The target is a nucleotidyltransferase family protein from an Anaerolineae bacterium, or possibly one domain of it. The binding site spans several strands, their adjoining loops and a neighbouring helical patch.

Target sequence: MIPESHWRVLGRLCARLEPEGIAWAVTGSAGLALQGVPCDVHDLDIQGDEASVYAIERCFAGEVRQPVHWRQSEAIASHFGILELDGVKVELMGGLQKRLPAGGWEAPVPVGKLRRFVEARGLRIPVLPLEHEYEAYRLMGRTAKAELIKRTIDTQHSRGQ

Starting minibinder, 81 residues: QRPLAQLRIEEKVFRRLFSMAKDPEQRAFFFSILQGVRKAKAEAKRRLRRQGLKQDPVSEEELEQIRAFWSAVFNYFASML

This is the structural model for those sequences.
């Protein structure tokens, strides 16, 4: 269930970012919840194309908690930053690349091409679709969470969604 | 290139994720990452010894940003377990 504070922040993100044509999307637990997957929502996780997260930073310059900066590890590389909007931590990852279980690195996530929109609470919210999220979770094994995402996808296809 | 302080944090994060993972493929993935971190950590220590240093010069502000990034990395993978 998405908290009321998060709904207010989603409203701000949509209002500020969509008119600018910025390629962003909600991901993580909030993205799953918006698409009907039962899960606990804590922070707001946002992915964007590489340039998008710098544009988002500029749009919310007075509320930047940590400036967007290239970060790389043995497992994840992205342009990473943090906003704090109305007491909610918003984590930004731009051009996210993961180390693959078989080795090597995936291509940067093409957020603008992949994103779909969910209509909720009068908002038109961009999300990374469940099929994309399922592949990410499945690569980490056939966990209960991955199976839950798969069942939600299958239910939606049965309803014609 | 990565400071020793960052590599120590990275090792703690992936050691924790490895201990939490139950699926053999997940465990193998995190173990592979840990081996890479430990190799990088050993090289950083050798580099510092050649330079006569005990640690890389890293500001308190940069350390805070490193910790925040690694908290996000931990949460990203932990959410999938």
């Amino acid at each position: 269930m998405i908290p009321e504070s998060h709904w207010r922040v989603l409203g701000r993100l949509c209002a500020r970012l969509e008119p600018e044509g910025i390629a962003w999307a909600v991901t993580g637990s909030a993205g799953l919840a918006l698409q009907g997957v039962p899960c606990d929502v804590h922070d707001l996780d946002i992915q964007g194309d590489e340039a998008s997260v710098y544009a988002i930073e500029r749009c919310f310059a007075g509320e930047v908690r940590q400036p967007v900066h290239w970060r790389q590890s043995e497992a994840i590389a992205s342009h990473f930053g943090i906003l704090e909007l109305d007491g909610v931590k918003v984590e930004l990852m731009g051009g996210l690349q993961k180390r693959l279980p078989a080795g090597g690195w995936e291509a940067p996530v093409p957020v603008g091409k992949l994103r779909r929109f969910v209509e909720a609470r009068g908002l038109r919210i961009p999300v990374l679709p469940l099929e994309h999220e399922y592949e990410a979770y499945r690569l980490m094994g056939r966990t209960a969470k991955a199976e839950l995402i798969k069942r939600t996808i299958d239910t939606q296809h049965s309803r014609g969604q | 290139q990565r400071p020793l302080a960052q590599l120590r944090i990275e090792e703690k994060v992936f050691r924790r994720l490895f201990s939490m993972a139950k699926d053999p493929e997940q465990r193998a993935f995190f173990f592979s990452i840990l081996q890479g971190v430990r190799k990088a950590k050993a090289e950083a220590k050798r580099r510092l010894r050649r330079q006569g240093l005990k640690q890389d010069p890293v500001s308190e502000e940069e350390l805070e940003q490193i910790r925040a990034f690694w908290s996000a990395v931990f949460n990203y993978f932990a959410s999938m377990l």

The binder's third helix lies across the target's Arg71, Ile76 and Phe80 and reaches its Tyr137 and Met140. The other two helices meet the target's Ser73–Ala75 loop, and the second also touches its Arg99, Pro101 and Met140. All structures here are predicted, and every change in binding is a computer model's judgement of them, not a measurement.

## Step 1: Position 66

What does I66Q do in the binder's third helix? The variant ranks higher than the start and becomes the current lead.

Like the isoleucine, the glutamine only grazes the target's Arg71. Elsewhere, binder Glu10, Phe69 and Val73 gain packing on target Glu74, Gln72 and Ile76, respectively. A polar side chain may suit this margin and let the helix settle, but its own contacts don't explain the gain.

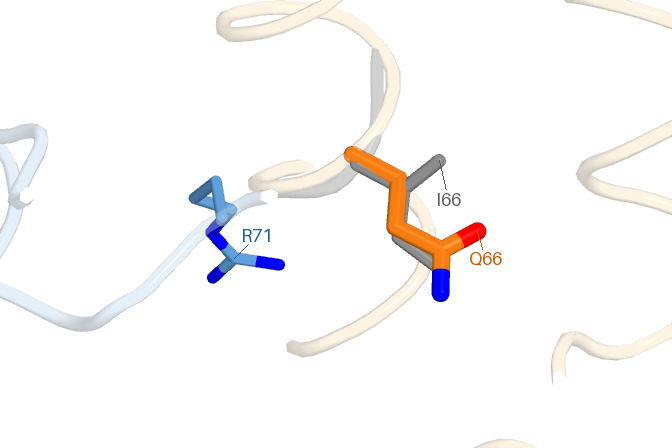
I66Q beside target Arg71, with the old side chain gray, the new one orange and target residues blue. These views use one predicted model apiece and draw its polar contacts as dashes; the text goes by what most predictions agree on, which may be fewer bonds.

## Step 2: Positions 69 and 72

How do F69R and A72L fare together? They rank far lower than the current lead.

Binder Phe69 packs on the target's Arg71, Gln72 and Phe80, and binder Ala72 shares that Phe80. The variant cannot be placed reliably. Arginine may be repelled by target Arg71, or leucine may crowd a spot that fits alanine.

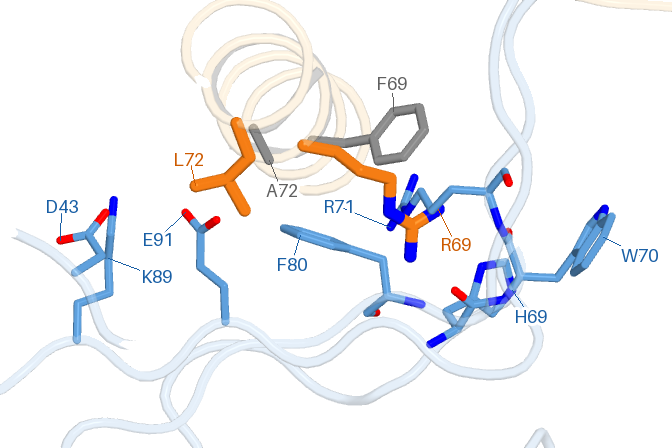
F69R and A72L overlaid on the earlier pose, near target Arg71, Phe80 and Glu91.

## Step 3: Positions 14 and 80

What follows from F14L with M80F? Predicted binding is much weaker.

In the first helix, Leu14 fails to keep phenylalanine's contact with target Ala75. The binder's new Phe80 packs on target Ala136, Tyr137 and Met140, but lacks the backbone hydrogen bond that Met80 makes to target Thr143. Shorter reach at one position or a rigid ring at the other could be responsible.

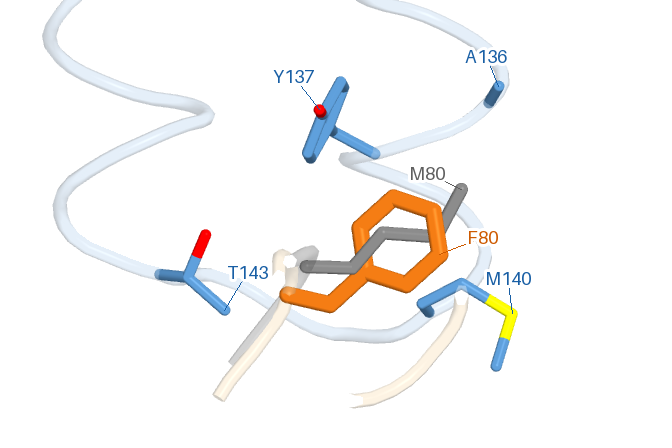
M80F among target Ala136, Tyr137, Met140 and Thr143.

## Step 4: Positions 62 and 65

Where do E62W and Q65K leave the design? It underperforms badly in silico.

Binder Glu62 forms a salt bridge with target Arg71, while binder Gln65 hydrogen-bonds to that arginine and to target Gln66. The variant has no dependable pose. Removing an acid and adding a positive charge plausibly makes a poor match for the arginine.

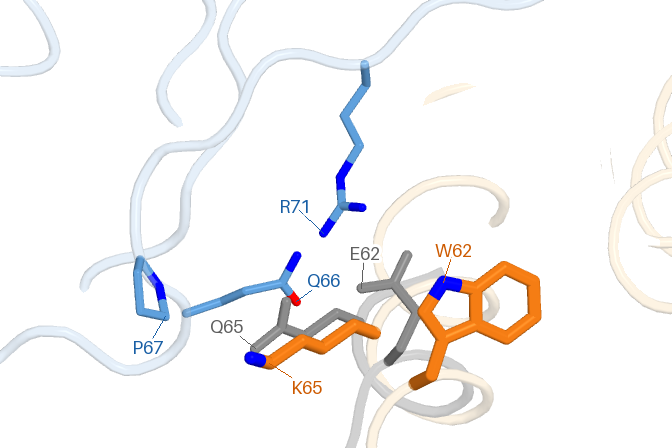
E62W and Q65K near target Gln66, Pro67 and Arg71.

## Step 5: Positions 69 and 80

What about F69E with M80L? This pair ranks far below the current lead.

How it would dock is uncertain. Glutamate might seem a partner for target Arg71, but it gives up the ring that covers the target's Phe80. Branched leucine may also fit against target Tyr137 and Met140 less well than flexible methionine.

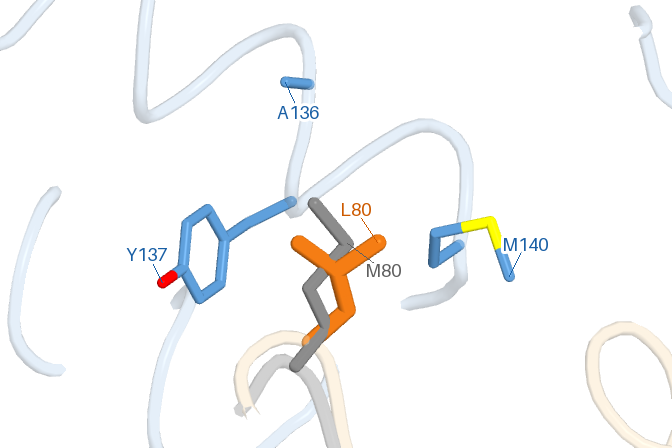
M80L overlaid on the earlier pose, beside target Ala136, Tyr137 and Met140.

## Step 6: Positions 2 and 33

What happens with R2W and I33E? The design is predicted to bind far more weakly.

Binder Arg2, near the chain's start, has a salt bridge with target Glu74; tryptophan packs on target Gln72 instead. In the second helix, Glu33 gains a salt bridge with target Arg99 but drops isoleucine's packing on target Glu74. Binder Gln26 also loses its hydrogen bond to the target's Met140 backbone. The new charge pair apparently cannot repay these losses.

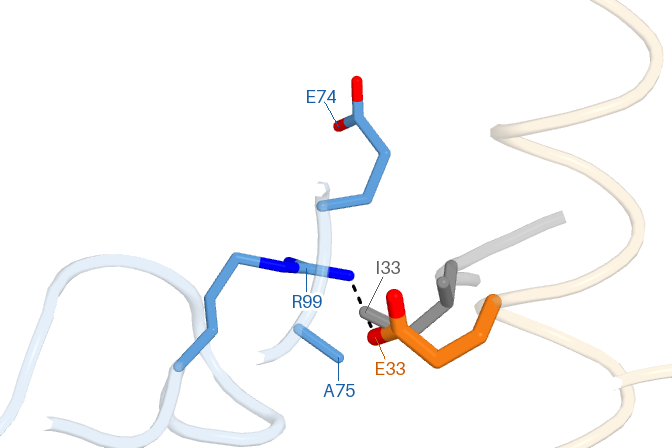
I33E beside target Glu74, Ala75 and Arg99.

## Step 7: Position 68

What does A68S change? The ranking stays about level, so the current lead stands.

Binder Ala68 skims the target's Gln66, Phe80 and Ile82, whereas serine hydrogen-bonds to that glutamine. Binder Val73 and Tyr76 lose some packing. A hydrogen bond at the rim may be worth little, since water offers similar bonds.

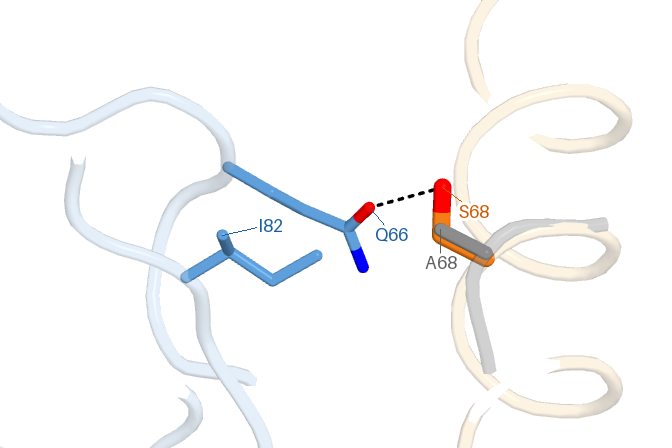
A68S near target Gln66 and Ile82.

## Step 8: Position 37

How does V37R play out in the second helix? It ranks much lower.

Binder Val37 packs on target Glu74, so arginine looks like a natural charge partner. Yet no trustworthy pose emerges. This substitution comes alone, and it suggests that a compact nonpolar fit matters more here than opposite charge.

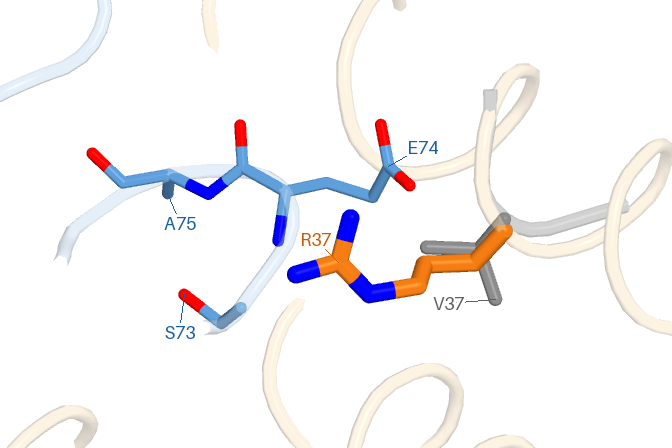
V37R overlaid on the earlier pose, beside target Ser73, Glu74 and Ala75.

## Step 9: Position 14

What comes of F14Y? Predicted binding is essentially unchanged, and the substitution is not kept.

Tyrosine preserves the ring's packing on target Ala75 and adds hydrogen bonds to the target's Ser73 and Ala75 backbone. Binder Glu10, however, now sits close to the like-charged target Glu74. That repulsion, or the cost of stripping water from the hydroxyl, may cancel the benefit.

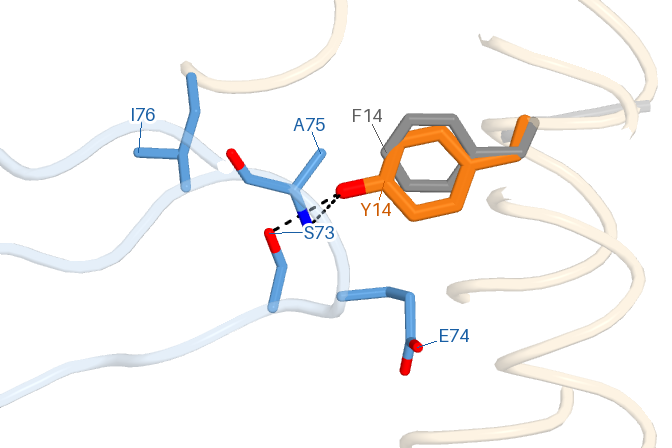
F14Y against the target's Ser73–Ile76 stretch.

## Step 10: Positions 77 and 80

How do F77Y and M80Y compare with the current lead? They underperform it in silico.

Binder Tyr77 gains a hydrogen bond to the target's Ala75 backbone but loses phenylalanine's packing on target Ile76. Binder Tyr80 keeps target Tyr137 but loses methionine's contact with target Met140. Nonpolar packing seems the more valuable thing here.

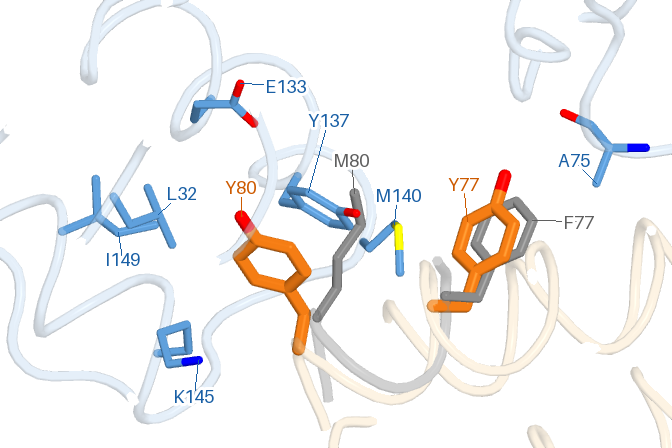
F77Y and M80Y near target Ala75, Tyr137, Met140 and Lys145.

## Step 11: Positions 33 and 69

What is the effect of I33W with F69S? The variant falls far down the ranking.

Its position on the target is unresolved. Tryptophan may be too bulky where binder Ile33 fits among target Glu74, Ala75 and Arg99, while serine cannot cover the surface that binder Phe69 does. Either could be enough.

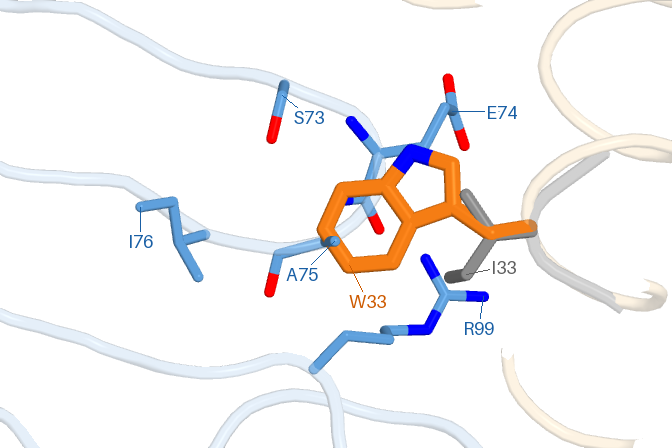
I33W overlaid on the earlier pose, near the target's Ser73–Ile76 stretch and Arg99.

## Step 12: Positions 23 and 29

What do D23E and F29Y bring? The design is predicted to bind more tightly, and both carry forward in the current lead.

Binder residue 23, in a loop, only brushes the target around Arg142, before and after. Binder Tyr29 keeps phenylalanine's packing on target Pro101 and Met140 and hydrogen-bonds to the target's Arg99 backbone. Binder Phe77 also gains contact with target Lys98. The tyrosine's bond is a tempting explanation, but neither substitution is tested alone.

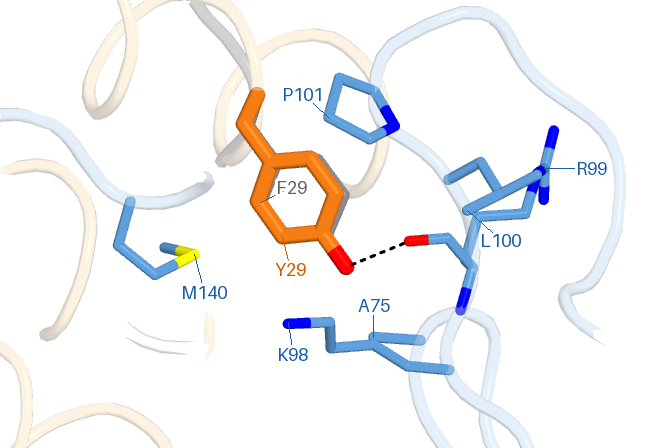
F29Y beside target Arg99, Pro101 and Met140.

## Step 13: Positions 14 and 68

What happens when F14Y and A68S are combined? They rank about even with the current lead, which stays.

Binder Tyr14 again hydrogen-bonds to target Ser73 and Ala75, and binder Ser68 to target Gln66. Binder Arg2 and Glu10 lose packing on target Glu74, perhaps offsetting those bonds.

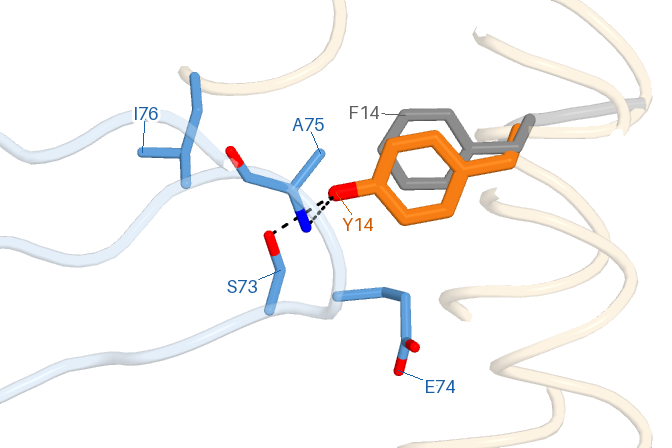
F14Y beside target Ser73, Glu74, Ala75 and Ile76.

## Step 14: Position 68

How does A68S alone do on this background? It makes no appreciable difference in silico and is set aside.

Serine turns alanine's glancing contact into a hydrogen bond with target Gln66, and the other contacts hold. The bond itself therefore seems to add little.

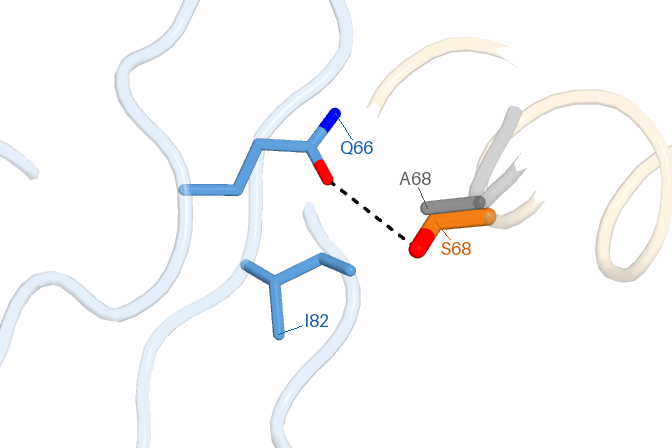
A68S with target Gln66 and Ile82.

## Step 15: Position 14

And F14Y alone? The ranking hardly moves, leaving the current lead in place.

Tyrosine makes the same hydrogen bonds and now packs on target Glu74 as well as Ala75, while binder Glu10 loses its packing on that glutamate. Either aromatic ring appears to serve.

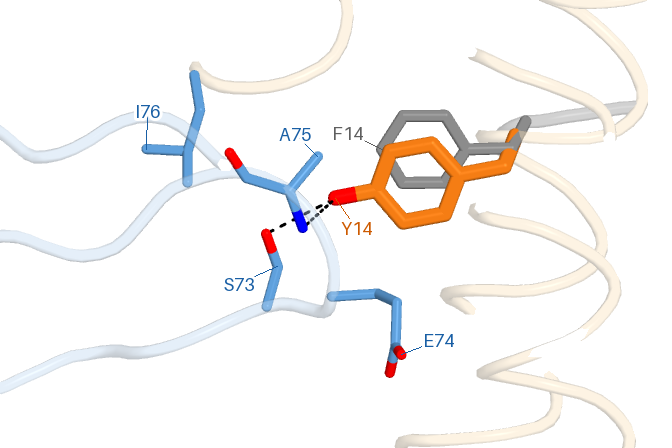
F14Y alongside target Ser73 through Ile76.

## Step 16: Positions 2 and 26

Where do R2S and Q26R land? They rank lower than the current lead.

Binder Ser2 gives up the salt bridge with target Glu74. In the second helix, Arg26 trades glutamine's hydrogen bond to the target's Met140 backbone for bonds to its Gly141 backbone and Thr143. Binder Phe77 loses packing on target Ile76 and Lys98. The lost bridge and loosened packing may outweigh the new bonds.

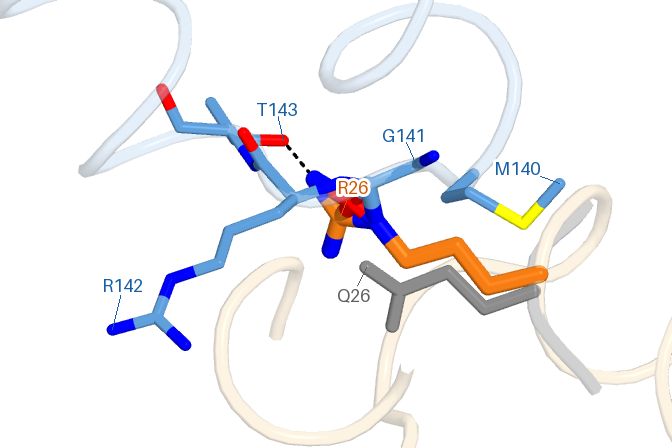
Q26R near target Met140, Gly141, Arg142 and Thr143.

## Step 17: Positions 68 and 70

What results from A68S with W70L? The pair outperforms the current lead in silico and replaces it.

Binder Ser68 makes no hydrogen bond this time, and Leu70 only grazes target Ser73, on which the tryptophan packs. Binder Arg2 and Phe69 now reach that serine, and Phe69 also reaches target Ile76. Because A68S alone is neutral, the gain probably comes from W70L or the combination, perhaps because less bulk lets neighbours seat closer.

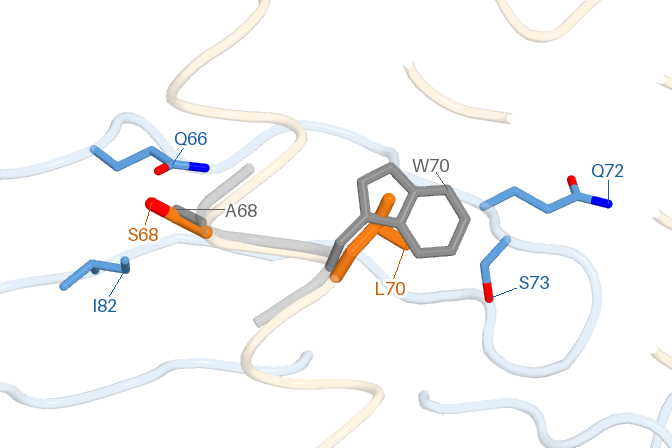
A68S and W70L near target Gln66, Gln72, Ser73 and Ile82.

## What the predictions favor

The best design carries D23E, F29Y, I66Q, A68S and W70L. It ranks far higher than the start, and its predicted interface is confident.

Final sequence: QRPLAQLRIEEKVFRRLFSMAKEPEQRAYFFSILQGVRKAKAEAKRRLRRQGLKQDPVSEEELEQQRSFLSAVFNYFASML

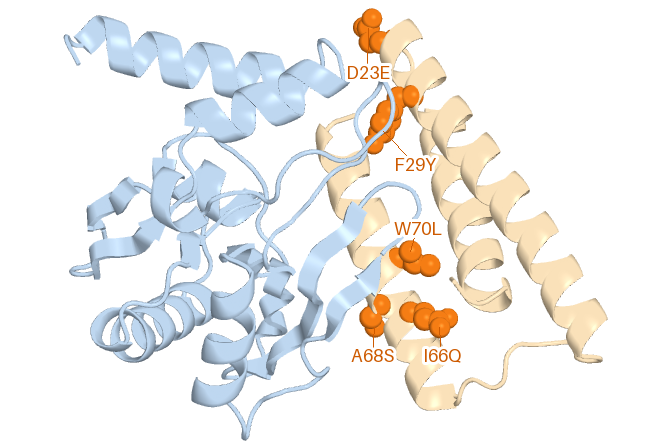
The final complex, with the target pale blue, the binder pale orange and side chains that differ from the start as orange spheres.

The predictions favor a close-fitting, largely nonpolar core. On the binder, that means Phe69 and a small Ala72 over target Phe80, Phe77 against target Ile76 and Met140, and flexible Met80 by target Tyr137. Against the target's Glu74–Ala75 loop, they favor compact Ile33 and Val37 and an aromatic ring at position 14.

Around that core, they favor binder Arg2 paired with target Glu74, binder Glu62 and Gln65 facing target Arg71, and binder Gln26 and Tyr29 bonding to the target's backbone. At the binder's margins, glutamine suits position 66, and leucine appears preferable to tryptophan at 70.

Most of these preferences rest on paired substitutions, so individual assignments are tentative. Overall, the predictions argue against putting charge or extra bulk into snugly packed positions, removing the existing salt bridges, or giving up packing to gain a hydrogen bond.